# Nanobody mutants against an integron-associated effector binding protein

The target is an integron-associated effector binding protein domain-containing protein from Thermodesulfobacteriota.

Target sequence: MARKKLEESEYEAYFDSLSKGMKEQVAEIEVMAVGIMDKEQTGWIPCYGISYDPPEKTISIMCEYIDHNIKKPREVWVKESDSGIAAIEITGAEGYIHLLKFKEPVAI

Starting nanobody (VHH), numbered sequentially along the chain: EVQLVESGGGLVQPGRSLTLSCAASGFTFSTAIMGWYRQAPGKQRELVAAIYSPYINYADSVKGRFTISRDNAKNSIYLQMNSLRPEDTALYYCAALDLDDYEWYWGQGTQVTVSS

This is the structural model for those sequences.
């Protein structure tokens, strides 16, 4: 499975395109704190989209009952499979890693 | 299978130095998040240092004394421990977060004892 780094200039358009493929997709958000090697996770829940607001430098992941916001993301990596995008890895400030995993790969 | 093998522990006097090594195999090392953790008797396991390019994170108690480094060609991480104190006495674990399966892996640990 290939990892592809996105440049910040690509975030908004890429996430808008990915969101079109995510209608009623089931996903899981995991937050990993590198400094303590611990994680919290939502479990598999319906997710409706992901977006980037360039003025606020905020990535938002919109799921059922959860709006997950990541301010000032440092790196975004997408994991590509033959059938679509399987996961998004987002490095946040201060060593937090946010993982959005799709139950089924999302076609773009 | 994932393997993490620590070495370099031992008994040293306060103020001395020690270098720990961790040899890794069974996962994509160059992209993995690697770290050193320690557990003293009767205490919880705590971070010592973590490295995930380009970032390094140290526990406050070891900043300025310990240095983590990574050698992707040897699939290894190291911990240089300077100005050792009795409070640094612990079992030191190598750990990895494998970014292919998003699972944490742990070594068996190497004992560091700082005593007169």
């Amino acid at each position: 499975m290939a990892r592809k780094k996105l440049e910040e200039s690509e975030y908004e358009a890429y996430f808008d395109s990915l969101s079109k493929g995510m209608k009623e997709q089931v996903a899981e958000i995991e937050v990993m704190a590198v400094g303590i090697m611990d994680k919290e996770q939502t479990g598999w829940i319906p997710c409706y989209g992901i977006s980037y607001d360039p003025p606020e430098k905020t990535i938002s992941i919109m799921c059922e009952y959860i709006d997950h916001n990541i301010k000032k993301p440092r790196e975004v990596w997408v994991k590509e499979s033959d059938s679509g995008i399987a996961a998004i890895e987002i490095t946040g400030a201060e060593g937090y890693i946010h993982l959005l995993k799709f139950k089924e790969p999302v076609a773009i | 299978e994932v393997q993490l093998v620590e070495s370099g522990g031992g008994l040293v006097q306060p103020g001395r130095s020690l270098t720990l090594s961790c040899a890794a195999s069974g996962f994509t090392f160059s992209t993995a998040i690697m770290g050193w953790y320690r557990q003293a008797p009767g205490k919880q396991r705590e971070l010592v240092a973590a490295i995930y390019s380009p970032y390094i994170n140290y526990a406050d108690s070891v900043k300025g004394r310990f240095t983590i480094s990574r050698d992707n060609a040897k699939n290894s991480i190291y911990l240089q421990m300077n100005s050792l104190r009795p409070e640094d006495t612990a079992l030191y674990y190598c750990a990895a977060l494998d970014l292919d399966d998003y699972e944490w892996y742990w070594g068996q640990g190497t004992q560091v004892t700082v005593s007169s």

All structures and binding effects described here come from computation, not from measurement.

## L97M+Y102M+W104Y

With the starting nanobody as the baseline, L97M+Y102M+W104Y lowers predicted affinity. These CDR3 mutations introduce flexible methionines and a smaller aromatic ring. Neither design can be placed reliably on the target, so no contact explains the difference.

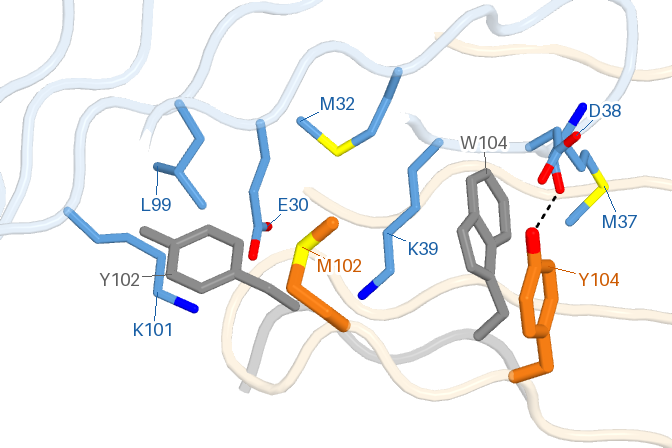
Binder mutations Y102M+W104Y near target M32, M37 and L99, with old side chains in gray, new ones in orange and target residues in blue. These views use one predicted model apiece and draw its polar contacts as dashes; the text follows the consensus of the predictions, so the two can differ.

## Y55L+D100V+W104M

Modelled target engagement is reduced by Y55L+D100V+W104M. Aliphatic side chains replace an aromatic in CDR2 and both an acid and an aromatic in CDR3. The binding mode remains uncertain, as does the cause of the loss.

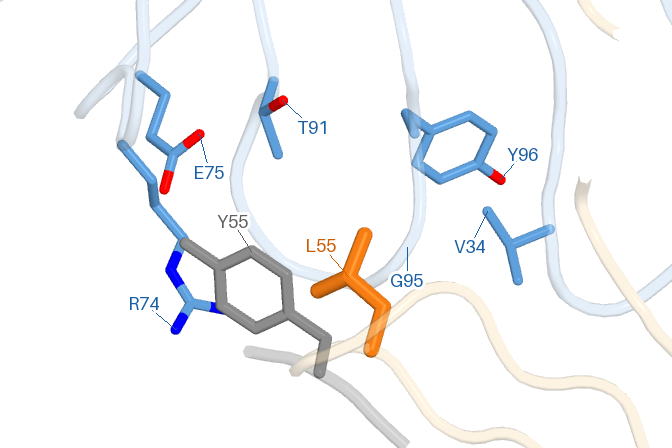
Binder mutation Y55L near target V34, R74, T91 and G95.

## G35F+A50W+Y102W

G35F+A50W+Y102W is predicted to make a poorer binder than the baseline. Each CDR receives a bulkier side chain. Crowding is conceivable where glycine and alanine give way to rings, but there is no dependable complex in which to check this.

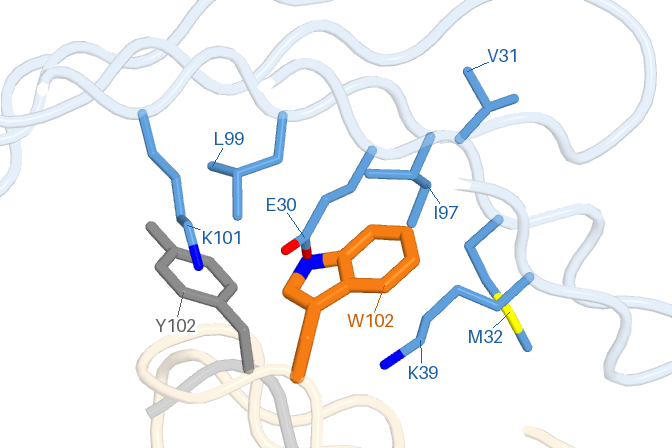
Binder mutation Y102W near target E30, M32, K39 and L99.

## Y55H+Y102F

Against the unchanged baseline, Y55H+Y102F lowers computed affinity. Both binder positions, in CDR2 and CDR3 respectively, keep a ring but lose the tyrosine hydroxyl. The placement is still too uncertain to show why that might matter.

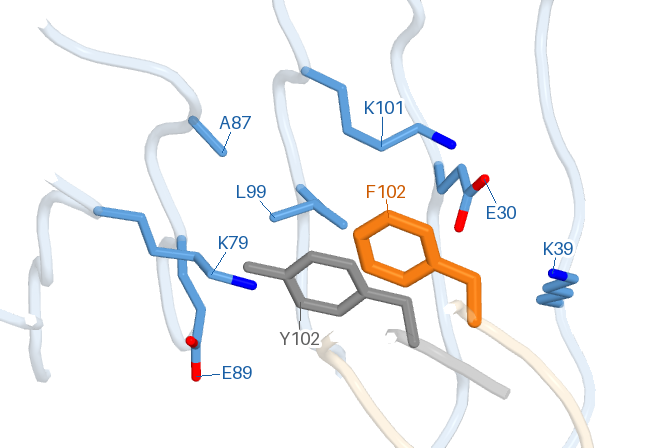
Binder mutation Y102F near target K79, E89 and L99.

## L99P+Y102H

The expected effect of L99P+Y102H is weaker target engagement. Proline restricts the CDR3 backbone and histidine offers a smaller, more polar ring, though no trustworthy contacts tie either to the result. The starting design remains the baseline.

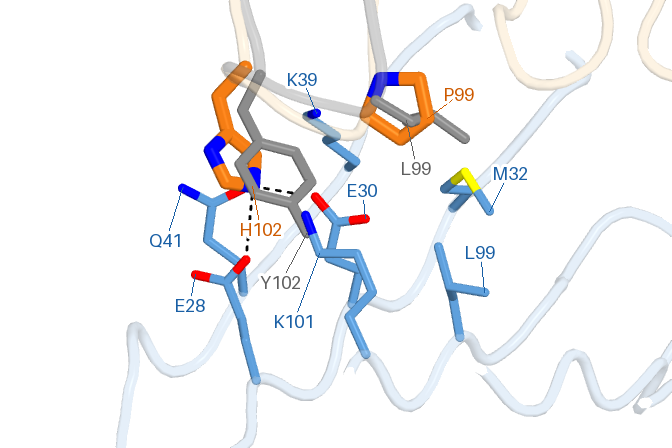
Binder mutations L99P+Y102H near target E30, M32 and K39, with the old binder superimposed on the new pose.

## P54W

P54W is predicted to make a far better binder than the baseline. The nanobody now adopts a well-defined pose, with W54 in CDR2 resting against target R74, E75 and T91. The broad indole probably covers these strand residues in a way proline cannot, and removing proline may also relax the loop. P54W is carried forward into the new baseline.

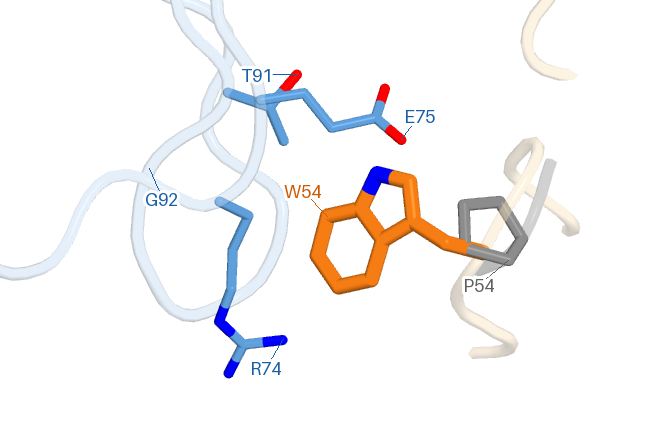
Binder mutation P54W near target R74, E75, T91 and G92.

## L99S

With the P54W design as the baseline, L99S sharply lowers predicted affinity. Binder L99 in CDR3 hydrogen-bonds through its backbone to target K79, whereas the mutant has no reliable placement. Serine could make the same bond, so that contact alone does not explain the loss. A larger hydrophobic side chain may help position the loop.

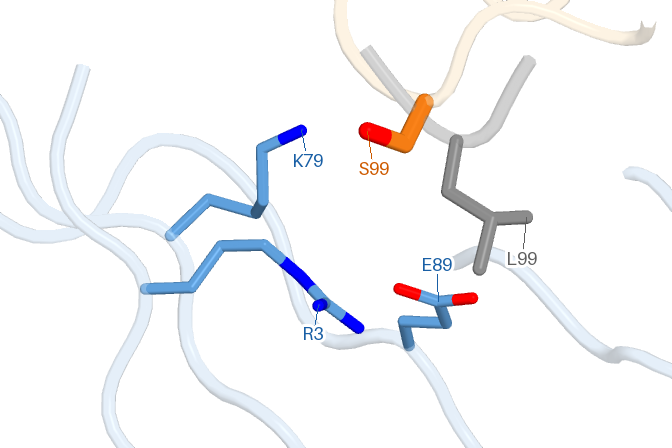
Binder mutation L99S near target R3, K79 and E89.

## W54Y+W104V

Modelled engagement is greatly reduced by W54Y+W104V. In the baseline, binder W54 covers target R74, E75 and T91, while binder W104 lies against target V34 and M37. With both side chains smaller, the defined pose disappears. Lost packing is a plausible cause, but it cannot be assigned to one position.

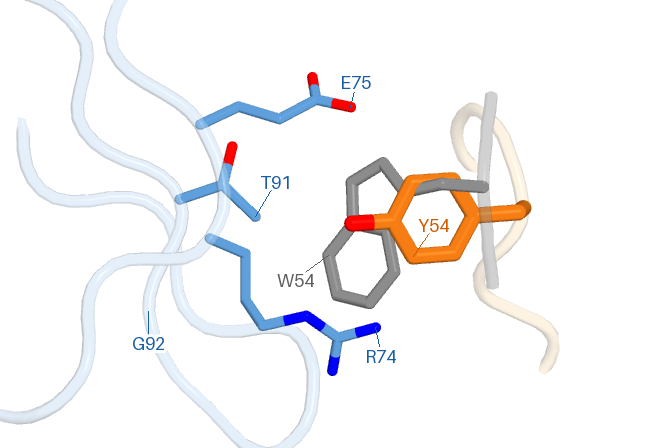
Binder mutation W54Y near target R74, E75 and T91.

## D100E+Y102F

D100E+Y102F is expected to bind far more poorly than the baseline. Binder D100 only grazes target K79. Binder Y102, however, sits against target M32, E89 and L99 and hydrogen-bonds to K79 and E89, with a backbone bond to K39. The mutant has no settled pose. The missing hydroxyl is a reasonable suspect, although D100E may contribute.

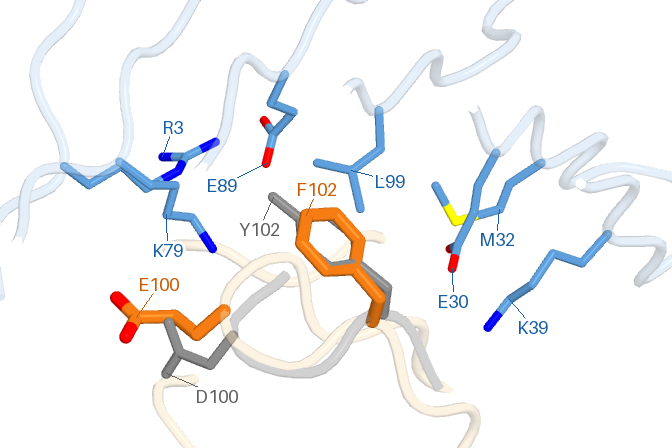
Binder mutations D100E+Y102F near target M32, K79 and E89, with the mutant superimposed on the earlier pose.

## W54E+D100F+W104K

W54E+D100F+W104K keeps predicted affinity at about the baseline level. Binder E54 trades tryptophan packing for a salt bridge to target R74, and binder F100 leans on target K79 and L99. Binder K104 exchanges packing for a hydrogen bond to the backbone of target M37.

The pose shifts, bringing binder I33 onto target M32 and M37 but breaking the bond from binder Y37 to the backbone of target V34. Gains and losses appear to cancel, and these mutations are not kept.

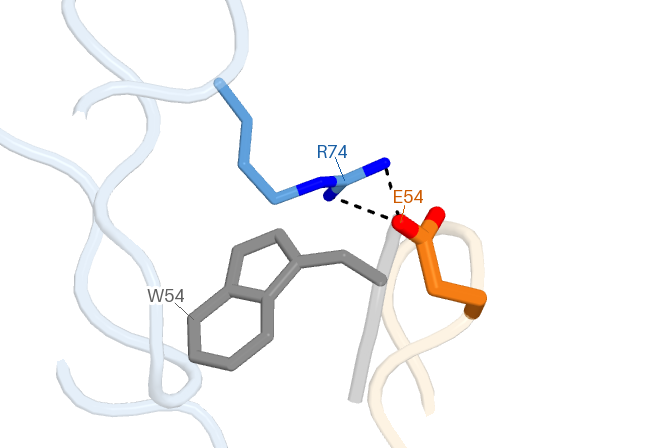
Binder mutation W54E beside target R74, with the old binder superimposed on the new pose.

## L99F+Y102V

Computed engagement falls steeply with L99F+Y102V, and the complex is no longer well defined. Valine can reproduce neither the ring packing of binder Y102 nor its side-chain hydrogen bonds to target K79 and E89. That may account for the drop, but this pair says little about L99F alone.

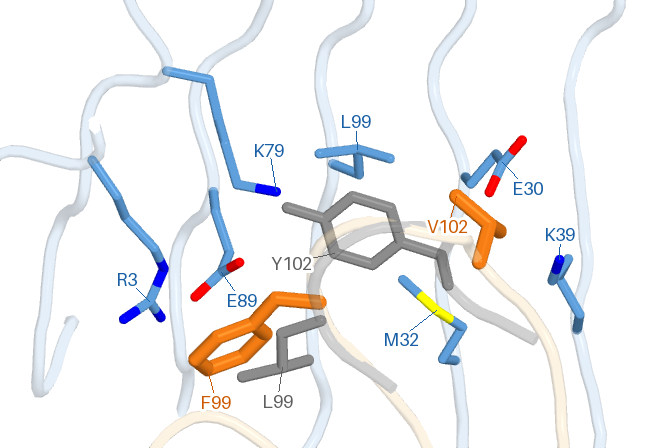
Binder mutations L99F+Y102V near target R3, M32, K79 and E89, with the mutant superimposed on the earlier pose.

## W104K

W104K alone is predicted to make a poorer binder than the baseline. Lysine again bonds to the backbone of target M37 at the cost of tryptophan's packing against V34 and M37. As the pose shifts, binder framework residues Y37, R45 and L47 lose their respective contacts with target V34, M37 and G35, though L47 finds I36 and M37.

This hydrophobic patch seems to prefer a broad nonpolar face. The comparison also suggests that W54E+D100F together offset the cost of lysine in the earlier triple mutant.

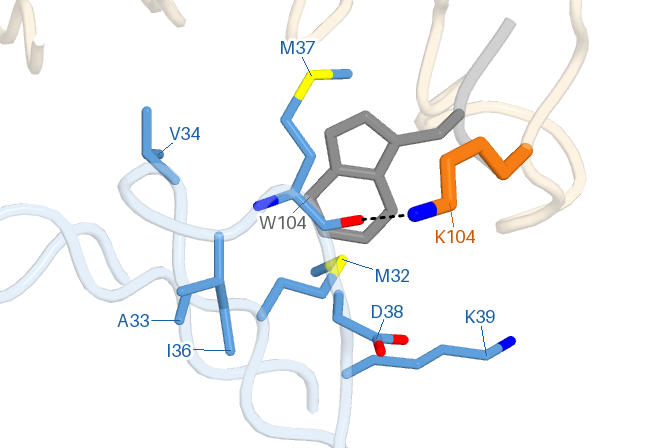
Binder mutation W104K near target V34, I36 and M37.

## T31Y+L99F

Against the P54W baseline, T31Y+L99F greatly raises predicted affinity. In CDR1, binder T31 scarcely reaches target R3, whereas Y31 lies against it. Binder F99 keeps the backbone bond to target K79 and adds packing with E89 and I97. Elsewhere, binder Y52 gains a hydrogen bond to target R3, and binder Y37 moves its bond from the backbone of target V34 to that of G35.

Both rings plausibly fill space left open by smaller side chains, though their contributions are not separated. Both join P54W in the baseline.

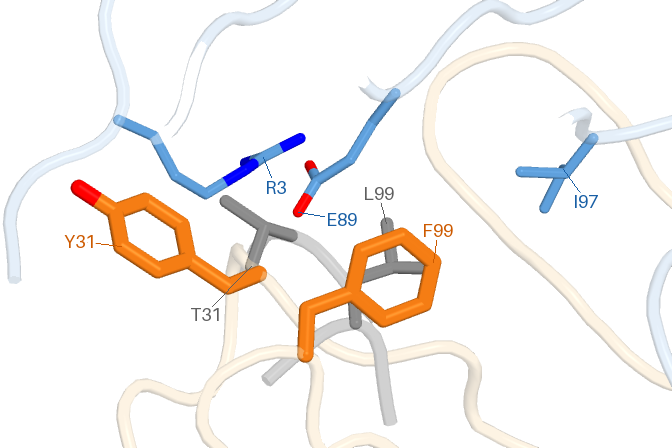
Binder mutations T31Y+L99F near target R3, E89 and I97.

## I51W+L97F+F99Y

Relative to this new baseline, I51W+L97F+F99Y reduces modelled engagement. Binder position 51 goes from brushing target V34 to having no lasting contact, and position 97 stays against target M32. Binder Y99 keeps target K79 and E89 but swaps packing with I97 for R3. The hydroxyl may draw the ring away from a hydrophobic partner, or W51 may disturb CDR2, where Y52 loses its bond to target R3.

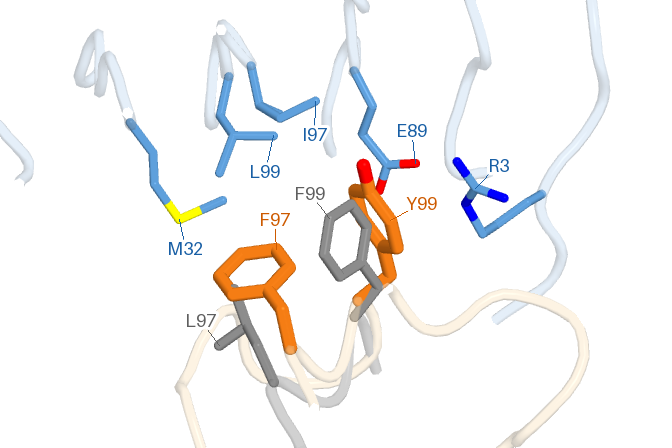
Binder mutations L97F+F99Y near target R3, M32, E89 and I97.

## W54E+Y55S

W54E+Y55S is expected to bind far more weakly than the baseline. Binder W54 covers target R74 and T91, and binder Y55 covers target V34, E94 and G95. Their replacements make only glancing contacts, and E54 forms no salt bridge here. Removing both rings probably leaves this part of CDR2 too little surface to offer.

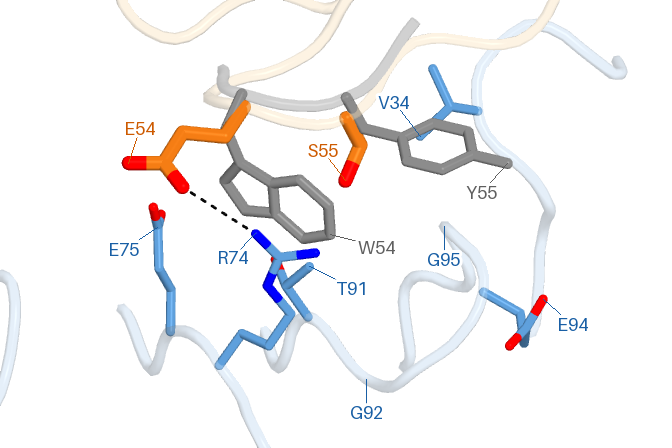
Binder mutations W54E+Y55S near target V34, R74, T91 and G95.

## Y52W+W54E+W104K

Y52W+W54E+W104K lowers computed affinity far below the baseline. Binder W52 still contacts target V34 and I97 but lacks tyrosine's hydrogen bond to R3. Binder E54 pairs with target R74, and binder K104 bonds to the backbone of target M37, again in a shifted pose. These polar contacts apparently fail to repay what the original aromatics provide.

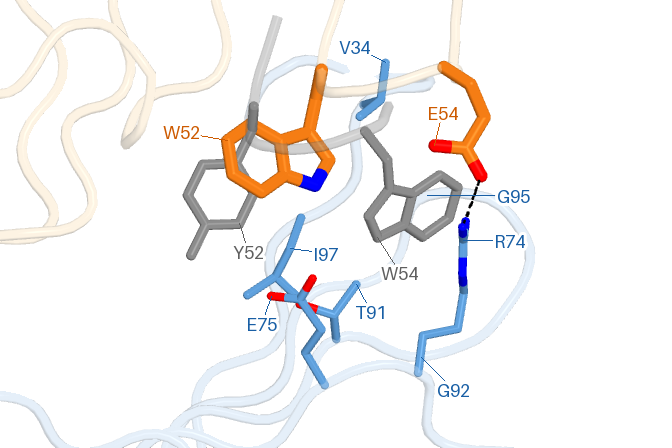
Binder mutations Y52W+W54E near target V34, R74 and I97.

## F99I

Predicted engagement is greatly reduced by F99I. Isoleucine meets target M32, giving up the packing with target E89 and I97 and the backbone bond to K79. Binder D100 also loses its backbone bond to target K79, and binder Y102 its bond to target E89. Hydrophobicity alone therefore seems insufficient: the flat ring may support a CDR3 conformation that a beta-branched side chain disrupts.

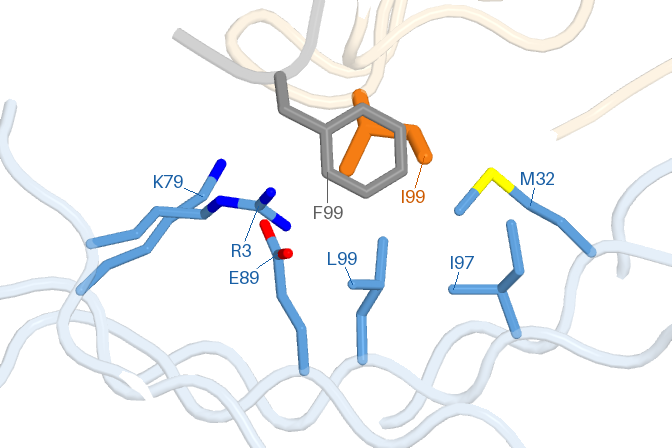
Binder mutation F99I near target M32, K79, E89 and I97.

## Y31E+W54Q+L97F

Y31E+W54Q+L97F is predicted to make a better binder than the baseline. Binder E31 turns packing against target R3 into a salt bridge and also contacts W77. Binder Q54 only skims target R74, but neighboring binder Y55 takes over the packing with target R74 and T91 while leaving V34. Binder F97 keeps target M32, and binder Y52 loses its bond to target R3.

Charge pairing and the rearranged CDR2 may outweigh the loss of tryptophan, although no single mutation can be credited. All three are carried forward.

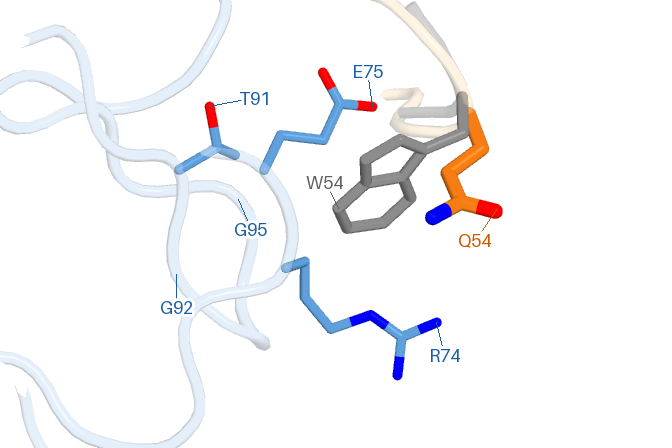
Binder mutation W54Q near target R74, E75 and T91.

## Q54M+F97N+Y102D

Against the updated baseline, Q54M+F97N+Y102D sharply lowers predicted affinity. Binder position 54 remains marginal, now brushing target E75, and binder N97 lets go of target M32. Binder D102 gives up tyrosine's packing with target K79, E89, L99 and K101 and its bond to E89. It gains a salt bridge to target K39 but sits near the negative charge of E30. Lost packing and repulsion probably both contribute, and the baseline stands.

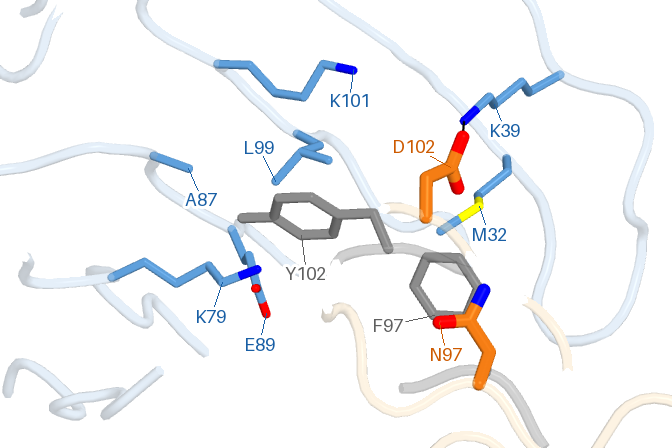
Binder mutations F97N+Y102D near target M32, K39, E89 and L99.

## T31E+P54Q+L97F+L99F

The best design overall carries T31E+P54Q+L97F+L99F relative to the start. It is predicted to bind far better than the starting nanobody, through a confidently modelled interface.

Final sequence: EVQLVESGGGLVQPGRSLTLSCAASGFTFSEAIMGWYRQAPGKQRELVAAIYSQYINYADSVKGRFTISRDNAKNSIYLQMNSLRPEDTALYYCAAFDFDDYEWYWGQGTQVTVSS

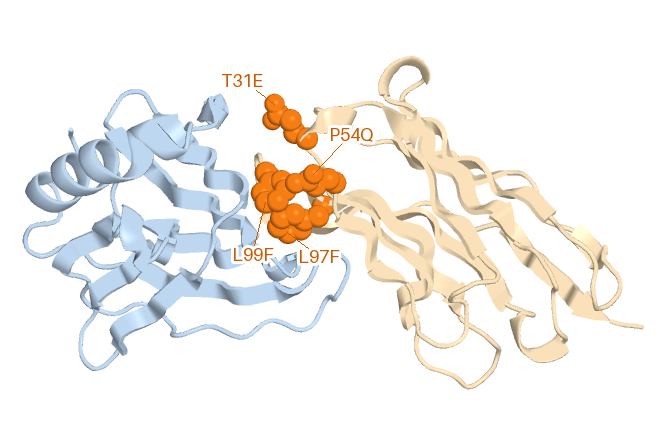
The whole final complex, with the target in pale blue, the binder in pale orange and the side chains of T31E+P54Q+L97F+L99F as orange spheres.

## What this target wants from a binder

The predictions favor an aromatic CDR3. Binder F99 lies against target R3, E89 and I97, while its backbone and that of binder D100 bond to target K79. Binder W104 covers target G35 and M37. Single mutations argue against serine or isoleucine at binder position 99 and lysine at 104. Binder Y102 combines ring packing with a hydrogen bond to target E89, and every mutant replacing it fares worse, though always alongside other mutations. At binder position 97, either leucine or phenylalanine reaches target M32.

In CDR1, the favored designs meet target R3 with tyrosine packing or a glutamate salt bridge from position 31. In CDR2, they keep Y52 against target V34 and I97 and place a ring over target R74 and T91. Either binder W54 or Y55 can supply that ring, but removing both is best avoided. Binder S53 and N57 add hydrogen bonds to target E75 and the backbone of V34, while framework residues Y37, L47 and W106 hold the target loop at G35 and M37.

Overall, the predictions favor adding charge pairs while preserving aromatic coverage. A new salt bridge does not reliably compensate for lost packing, and an acid placed near target E30 risks repulsion.